Researcher: This site mixes acidic side chains with hydrophobic patches and exposed backbone, so a binder must satisfy charge, shape and hydrogen bonding together. The target is a Regulator of ribonuclease activity B domain-containing protein from Pseudomonadota.

Target: MIIDEKSTSDVLKQYQELGFDLTKPMIIEFFIGGSQKNLQSIESQLISYRQDFQISIEQDEFGEMWTCYCSVNIVPSLENILAIETTLFGIAQKNDCNYEGFGSYGN

Starting antibody Fv, numbered sequentially along each chain: VH: QITLKESGPTLVKPTQTLTLTCTVSGFKLSAKAINWIRQPPGKALEWLGVIFLNDEKDYNAAFMSRLTITKDNSKNQVVLTMNNMDPVDTATYYCARERSGEVMGAFLYWGQGTLVTVSS VL: DIQMTQSPSSLSASVGDRVTITCKASQDIHFLLAWYQQKPGKAPKLLIYDADSRQTGVPDRFSGSGYGTDFTFTISSLQPEDIATYFCQQYLSSPPTFGQGTKLEIK

Here is the predicted structure of the unmutated complex.
Amino acid sequence: MIIDEKSTSDVLKQYQELGFDLTKPMIIEFFIGGSQKNLQSIESQLISYRQDFQISIEQDEFGEMWTCYCSVNIVPSLENILAIETTLFGIAQKNDCNYEGFGSYGN
Amino acid sequence: QITLKESGPTLVKPTQTLTLTCTVSGFKLSAKAINWIRQPPGKALEWLGVIFLNDEKDYNAAFMSRLTITKDNSKNQVVLTMNNMDPVDTATYYCARERSGEVMGAFLYWGQGTLVTVSS
Amino acid sequence: DIQMTQSPSSLSASVGDRVTITCKASQDIHFLLAWYQQKPGKAPKLLIYDADSRQTGVPDRFSGSGYGTDFTFTISSLQPEDIATYFCQQYLSSPPTFGQGTKLEIK
Repeated sequence: MIIDEKSTSDVLKQYQELGFDLTKPMIIEFFIGGSQKNLQSIESQLISYRQDFQISIEQDEFGEMWTCYCSVNIVPSLENILAIETTLFGIAQKNDCNYEGFGSYGN
Repeated sequence: QITLKESGPTLVKPTQTLTLTCTVSGFKLSAKAINWIRQPPGKALEWLGVIFLNDEKDYNAAFMSRLTITKDNSKNQVVLTMNNMDPVDTATYYCARERSGEVMGAFLYWGQGTLVTVSS
Repeated sequence: DIQMTQSPSSLSASVGDRVTITCKASQDIHFLLAWYQQKPGKAPKLLIYDADSRQTGVPDRFSGSGYGTDFTFTISSLQPEDIATYFCQQYLSSPPTFGQGTKLEIK
């Protein structure tokens, strides 16, 4: 998957329509899918990249797939989000994981 | 493993109040929102509302006058209460969670659903 | 509320056929559309999110496309296990709304 600036921009427009203040920090949750083994192998890289990530890993309802959530409190500018997405995509791709996107509950 | 499961009565009389409980595991209600969605037999799904991790709620305007969603994080339970039930409210009721922490998104995780029949 | 209109309402096809289902939104929803599969007596299963992104574990024969108001869901080579109802969902604005579905049968 290639990081798509238009898609990220459209999500941020949705946040504005929902009434979020994009000039203030908010918790953004980025997520990466993969096997348990592969996600465990990149956890140290994720923390090394951003020490302010809060990381949690969940197993899906069928026990076959896992998701790693990387949460951080940042000002959600397009530049800030794209920089993180690009880095997480690179880490995921090198380790047979799939960067799946980001979400937020706002501020 | 993430699971969601609906429980409650399967038969309700008109005018009565429906109470359904969604019990979750594999994640914390302090971290993720839970949605209620229903499907009348042979019809499209209808979103009822959501309760967020901070207890804020958003209800579908069509139901908000008789709908309440509450939760108890320590019991891993989300409760739907719907007053003044009518036969048109007969449906399968689901609880569901989005893919990630997001206000509005696609629903990745669903309970098995529970059919509630409203009849005299 | 944003209305989602699906066509066709039902469809018969043979194993191996290419199947196409369309969904039209009553207003611009960008890419914020999902496709679900639902078998009788079961909860919906998410297949496609963000118009064209396949959920982890979903077979490659399922795909989506579109932006704005007109969206297409495709099964490239129909399999016997694909008998189900398929429906779309928008998530640009509250309430999220769903199409009424397309019932897919094998000839």

Modeller: All structures and outcomes here are computed, with no experimental support. Each trial alters the parent sequence, meaning the best design so far.

Researcher: Heavy Arg99 contacts target Phe31 and Tyr69, and heavy Tyr109 meets target Asp60; light Tyr49 and Leu92 only graze the surface. How does heavy Arg99Thr + heavy Tyr109Asn + light Tyr49Asn + light Leu92Ile rank?

Modeller: Far below the start in predicted binding. No reliable pose emerges, and no single change can be blamed.

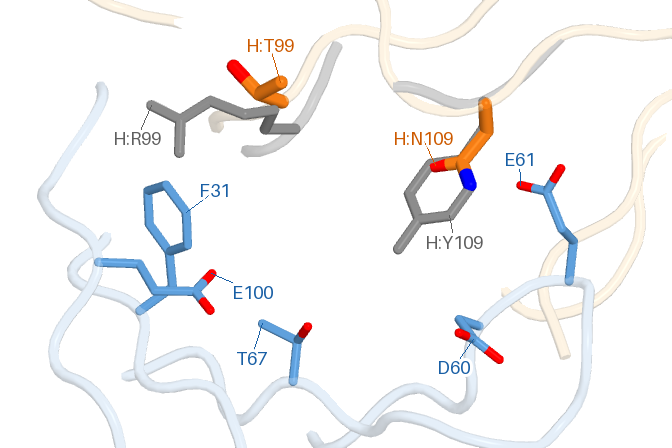
Heavy Arg99Thr + heavy Tyr109Asn overlaid near target Phe31 and Asp60, with old side chains gray, new ones orange and target residues blue. Throughout, dashed lines are the polar contacts of just the one model drawn; a bond that most other predictions lack is treated as absent in the text.

Researcher: Heavy Arg97 salt-bridges target Glu58 and hydrogen-bonds target Tyr69; heavy Glu102, heavy Met104 and light Tyr49 make marginal contact. Does heavy Arg97Tyr + heavy Glu102Trp + heavy Met104Tyr + light Tyr49Met weaken binding?

Modeller: Yes, greatly, in the prediction. The complex is uncertain; lost charge pairing or added bulk could be responsible.

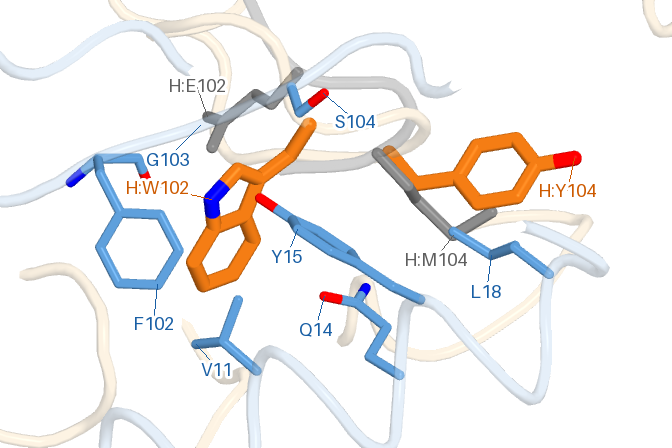
Heavy Glu102Trp + heavy Met104Tyr overlaid near target Gln14, Leu18 and Ser104.

Researcher: Heavy Val103 lies against target Leu18, Phe20 and Tyr105, pairing backbones with target Ser104. Light Leu92 skims target Gln14 and Glu17. What is the net effect of heavy Val103Tyr + light Leu92Asn?

Modeller: A predicted gain, so both carry forward. The tyrosine keeps those contacts except target Tyr105, and the asparagine's backbone hydrogen-bonds target Gln14. Fuller packing or the added bond may help.

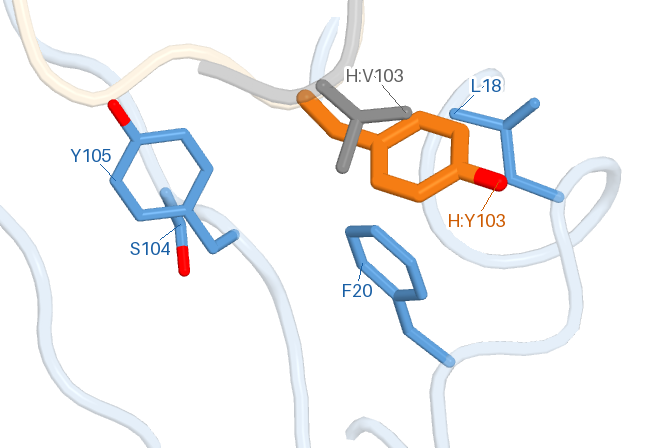
Heavy Val103Tyr beside target Leu18, Phe20, Ser104 and Tyr105.

Researcher: Where does heavy Arg97Ser rank, replacing the partner of target Glu58 and Tyr69?

Modeller: Far below the parent sequence, without a dependable predicted pose. Short, neutral serine probably cannot replace arginine's reach and charge.

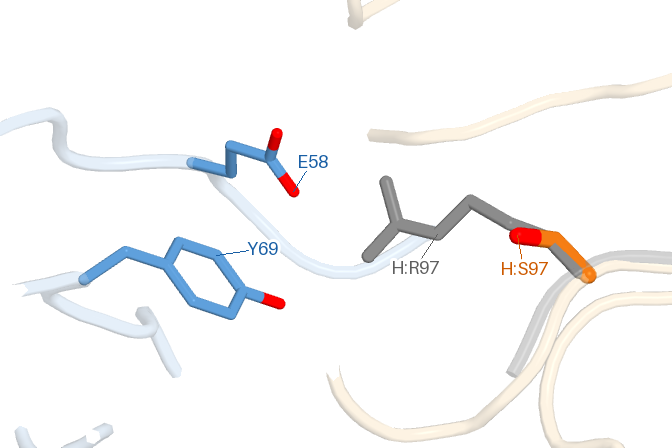
Heavy Arg97Ser overlaid near target Glu58 and Tyr69.

Researcher: Heavy Lys32 salt-bridges target Glu29, heavy Arg99 meets target Phe31, heavy Met104 touches target Leu18, and light Asn92 bonds to target Gln14. Is heavy Lys32Ile + heavy Arg99Met + heavy Met104Val + light Asn92His less effective?

Modeller: Yes, much less, as modelled. Its placement is unresolved, plausibly because two positive charges disappear from an acidic site.

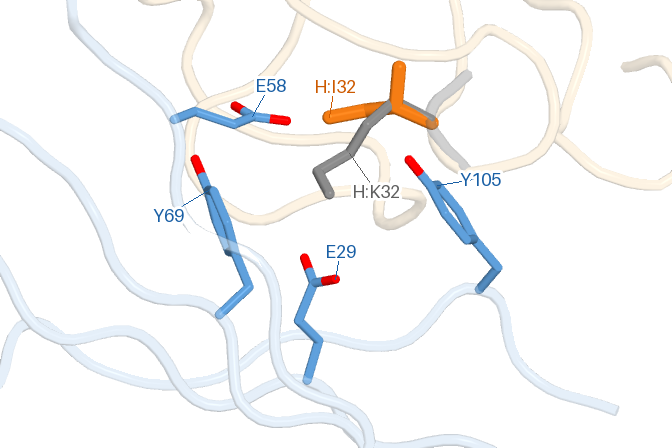
Heavy Lys32Ile overlaid near target Glu29, Glu58 and Tyr69.

Researcher: Heavy Gly26 grazes target Glu58, and heavy Ser100 meets target Phe31 and Tyr69. Light Phe31 and Tyr91 contact the target helix. What follows from heavy Gly26Arg + heavy Ser100Arg + light Phe31Tyr + light Tyr91Ser?

Modeller: A large predicted loss, with no trustworthy pose. Arginine might crowd the serine's aromatic neighbours, though that change is not isolated.

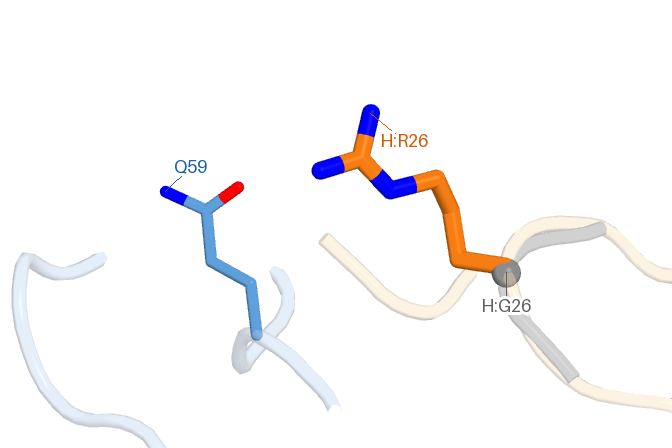
Heavy Gly26Arg overlaid near target Gln59.

Researcher: Heavy Ala33 and Leu53 touch target Tyr105, while heavy Gly101 bonds through its backbone to target Glu29 and Ser104. Including the peripheral glycine, how does heavy Gly26Tyr + heavy Ala33Phe + heavy Leu53Ile + heavy Gly101Tyr rank?

Modeller: Far below the parent sequence, with uncertain predicted geometry. Three rings may not fit where tiny residues sit.

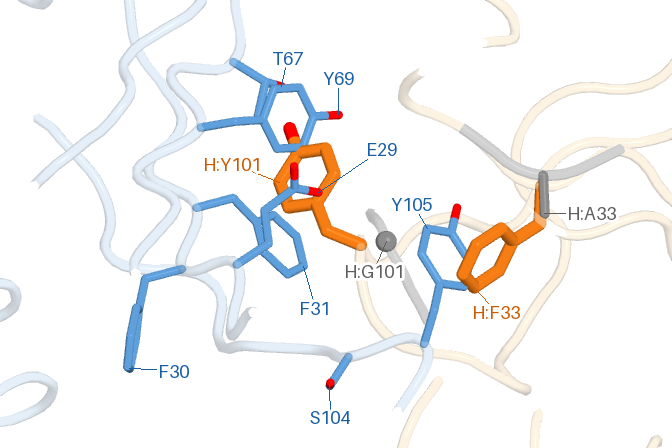
Heavy Gly101Tyr + heavy Ala33Phe overlaid near target Glu29, Ser104 and Tyr105.

Researcher: Does heavy Arg97Asn + heavy Gly101Phe, changing the partners of target Glu58 and Glu29 respectively, impair binding?

Modeller: Yes, severely, by prediction, leaving no clear pose. Losing the arginine may suffice, so the glycine's share is unknown.

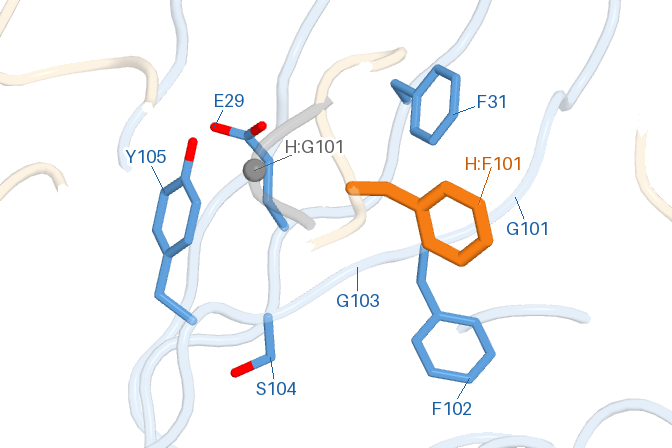
Heavy Gly101Phe overlaid near target Glu29, Phe31 and Ser104.

Researcher: Heavy Arg99, in the third binding loop, rests on target Phe31 and bonds through its backbone to target Tyr69. What does heavy Arg99Phe do alone?

Modeller: It brings a large computed loss and no credible pose. A rigid ring presumably cannot supply arginine's flexibility or charge.

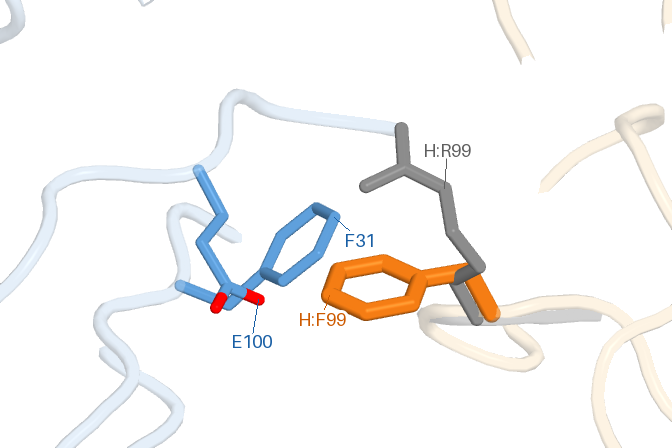
Heavy Arg99Phe overlaid near target Phe31 and Glu100.

Researcher: Heavy Ala33 touches and hydrogen-bonds target Tyr105; light Phe31 covers target Ser7, Asp10 and Val11. Where does heavy Ala33Trp + light Phe31Thr stand?

Modeller: Far below the parent sequence, with no settled prediction of the complex. Tryptophan may clash, or threonine may cover too little helix.

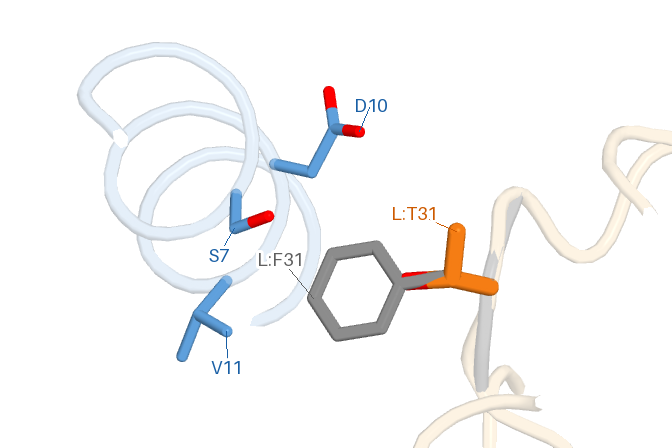
Light Phe31Thr overlaid near target Ser7, Asp10 and Val11.

Researcher: Heavy Gly26 brushes target Glu58, and light His30 rests against target Asp10. Is heavy Gly26Glu + light His30Asn less effective?

Modeller: Yes, predicted binding falls. Both contacts persist, but heavy Lys32 loses its packing against target Tyr69. Repulsion between the new glutamate and target Glu58 may contribute.

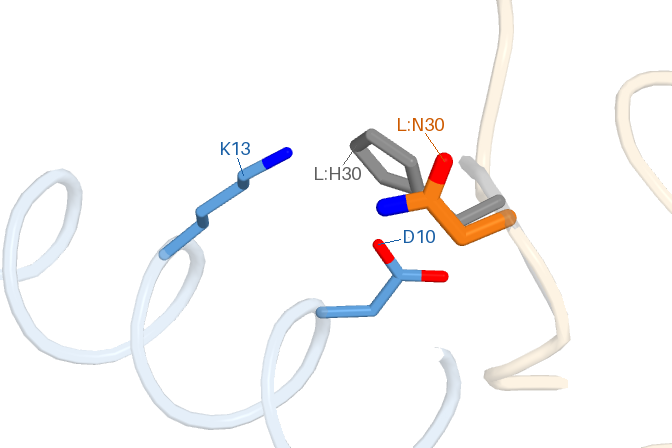
Light His30Asn beside target Asp10 and Lys13.

Researcher: Heavy Tyr103 covers target Leu18 and Phe20, light Leu32 meets target Gln14, and heavy Gly26 and Tyr109 skirt acidic target residues. What results from heavy Gly26Ala + heavy Tyr103Glu + heavy Tyr109Arg + light Leu32Phe?

Modeller: A large expected loss, without reliable contacts to inspect. Placing a carboxylate on a hydrophobic patch is one plausible cost.

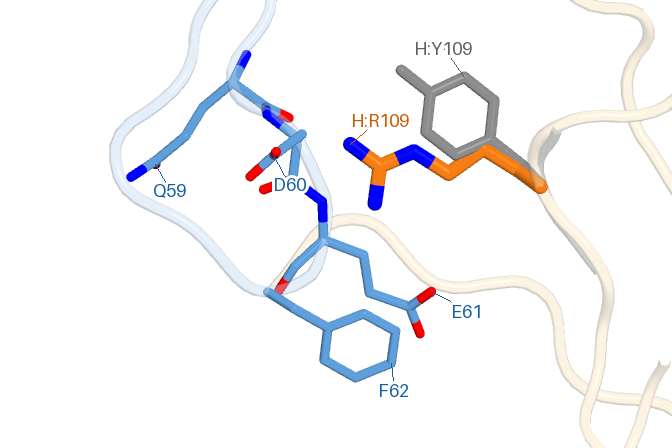
Heavy Tyr109Arg overlaid near target Asp60 and Glu61.

Researcher: Heavy Lys32, in the first binding loop, pairs with target Glu29 and leans on target Tyr69. How does heavy Lys32Arg rank?

Modeller: Far above the parent sequence in predicted binding, and it carries forward. Arginine keeps both contacts and also bridges target Glu58, as lysine does in the starting design. Its broad charged group probably spans both acids more readily. Heavy Gln1 also gains a hydrogen bond to the backbone of target Phe62.

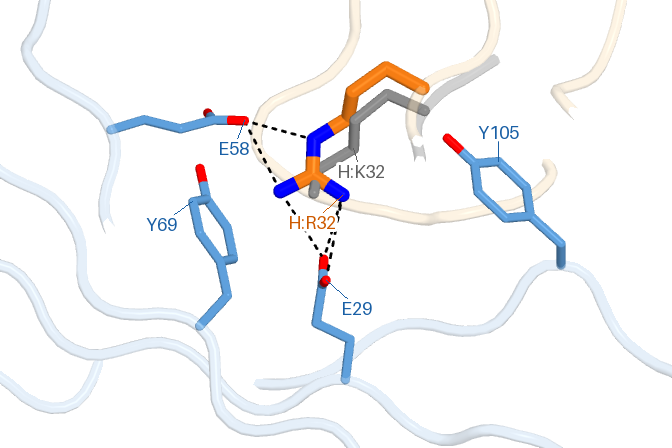
Heavy Lys32Arg beside target Glu29, Glu58 and Tyr69.

Researcher: Heavy Glu102 only skims target Gly103, Ser104 and Tyr105. Does heavy Glu102Leu weaken binding?

Modeller: Yes, sharply, in the prediction. Leucine also makes little contact. Heavy Tyr103 gains packing against target Ser104, but heavy Gln1 loses target Phe62 and Gly63, and heavy Arg99 loses target Phe31. Local contacts don't explain this; glutamate may support the loop's shape.

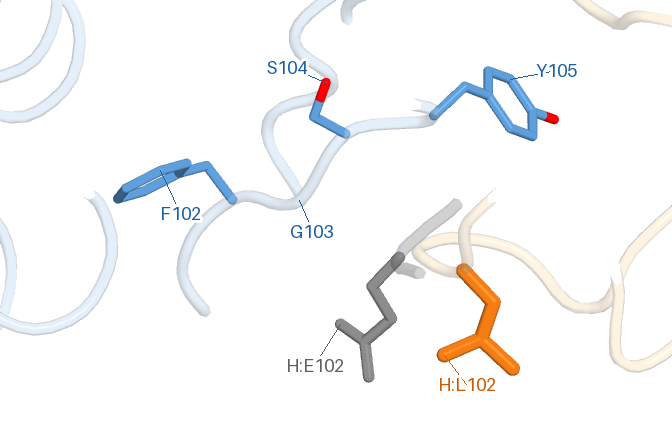
Heavy Glu102Leu beside target Gly103, Ser104 and Tyr105.

Researcher: Heavy Arg32 bridges both acids, heavy Arg99 meets target Phe31, heavy Tyr103 covers the hydrophobic patch, and light Phe31 lies along the target helix. What is the effect of heavy Arg32Phe + heavy Arg99Ile + heavy Tyr103Met + light Phe31Gln?

Modeller: A large modelled loss, with no convincing pose. Removing two charges and two interface rings probably undermines several contacts together.

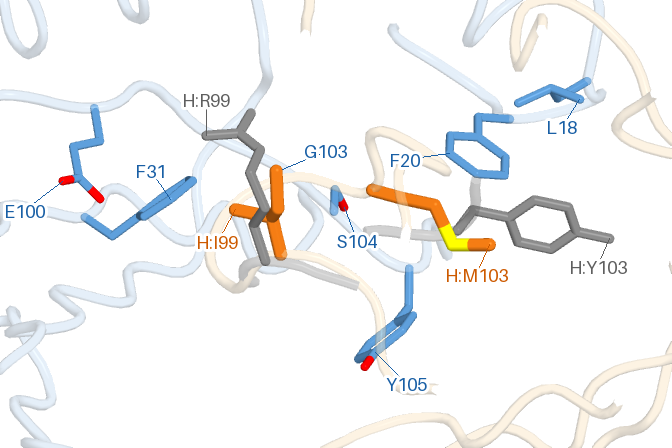
Heavy Tyr103Met + heavy Arg99Ile overlaid near target Leu18, Phe20 and Phe31.

Researcher: Heavy Ala31 grazes target Tyr105, heavy Tyr103 covers that same patch, heavy Met104 now just brushes target Gln14 and Leu18, and light His30 meets target Asp10. Where does heavy Ala31Glu + heavy Tyr103Phe + heavy Met104Leu + light His30Arg rank?

Modeller: Above the parent sequence, by prediction, so all four carry forward. Glutamate stays peripheral, phenylalanine preserves tyrosine's contacts, leucine settles against target Leu18, and arginine adds a salt bridge to target Glu17. The last two could explain the gain, but neither is isolated.

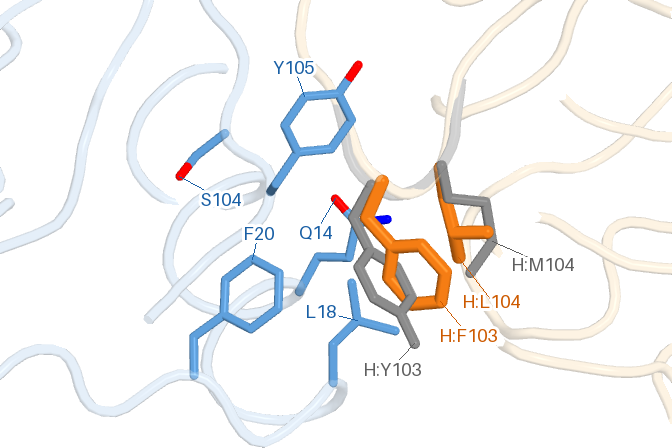
Heavy Tyr103Phe + heavy Met104Leu beside target Leu18, Phe20 and Tyr105.

Researcher: Heavy Arg32 still pairs with target Glu29 and Glu58. Does heavy Arg32Lys make this binder less effective?

Modeller: Yes, far less, with no reliable predicted pose. Lysine supports a pose in earlier designs, so the surrounding changes apparently increase reliance on arginine.

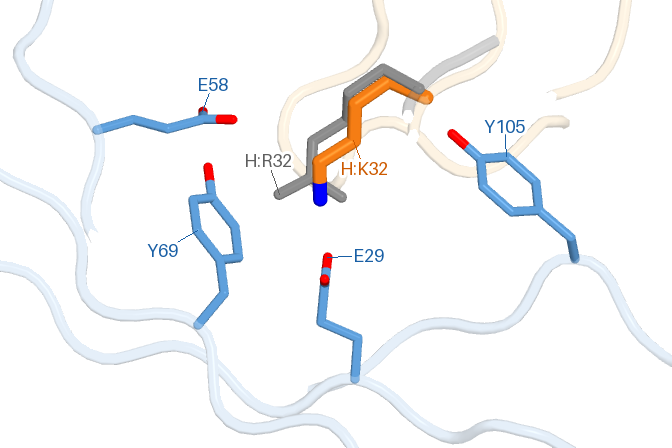
Heavy Arg32Lys overlaid near target Glu29 and Glu58.

Researcher: Which design is best overall?

Modeller: The one carrying heavy Ala31Glu + heavy Lys32Arg + heavy Val103Phe + heavy Met104Leu + light His30Arg + light Leu92Asn. Its interface is confidently modelled, and its predicted binding is far better than the start's.

Final sequence: VH: QITLKESGPTLVKPTQTLTLTCTVSGFKLSERAINWIRQPPGKALEWLGVIFLNDEKDYNAAFMSRLTITKDNSKNQVVLTMNNMDPVDTATYYCARERSGEFLGAFLYWGQGTLVTVSS VL: DIQMTQSPSSLSASVGDRVTITCKASQDIRFLLAWYQQKPGKAPKLLIYDADSRQTGVPDRFSGSGYGTDFTFTISSLQPEDIATYFCQQYNSSPPTFGQGTKLEIK

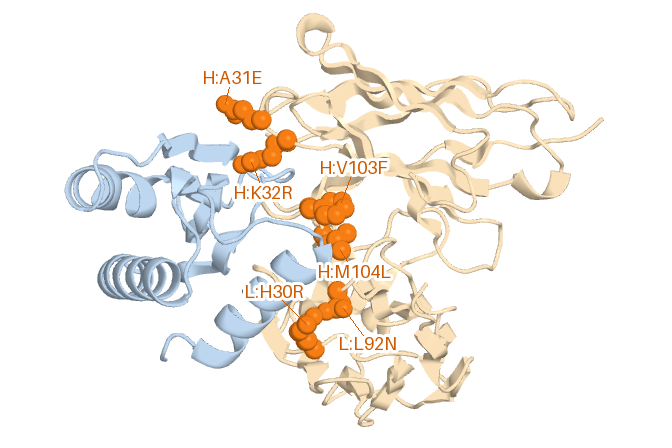
The final complex, target pale blue and binder pale orange, with side chains differing from the start as orange spheres.

Researcher: What does this target want from a binder?

Modeller: The predictions favor arginines at heavy 32 and 97, facing the acidic pair of target Glu29 and Glu58. Single changes also support keeping heavy Arg99 and Glu102, despite the latter's sparse contacts.

With less certainty, since the changes come in groups, they favor an aromatic ring at heavy 103 and leucine at heavy 104 around target Leu18, plus light Arg30 and Asn92 along the helix. The modelled contacts suggest keeping light Phe31 there too, and small residues at heavy 33, 100 and 101.

They disfavor removing the central arginines, crowding those small positions, or placing acids against the target's acidic or hydrophobic patches. Charge alone seems insufficient: at heavy 32, even lysine falls well short of arginine.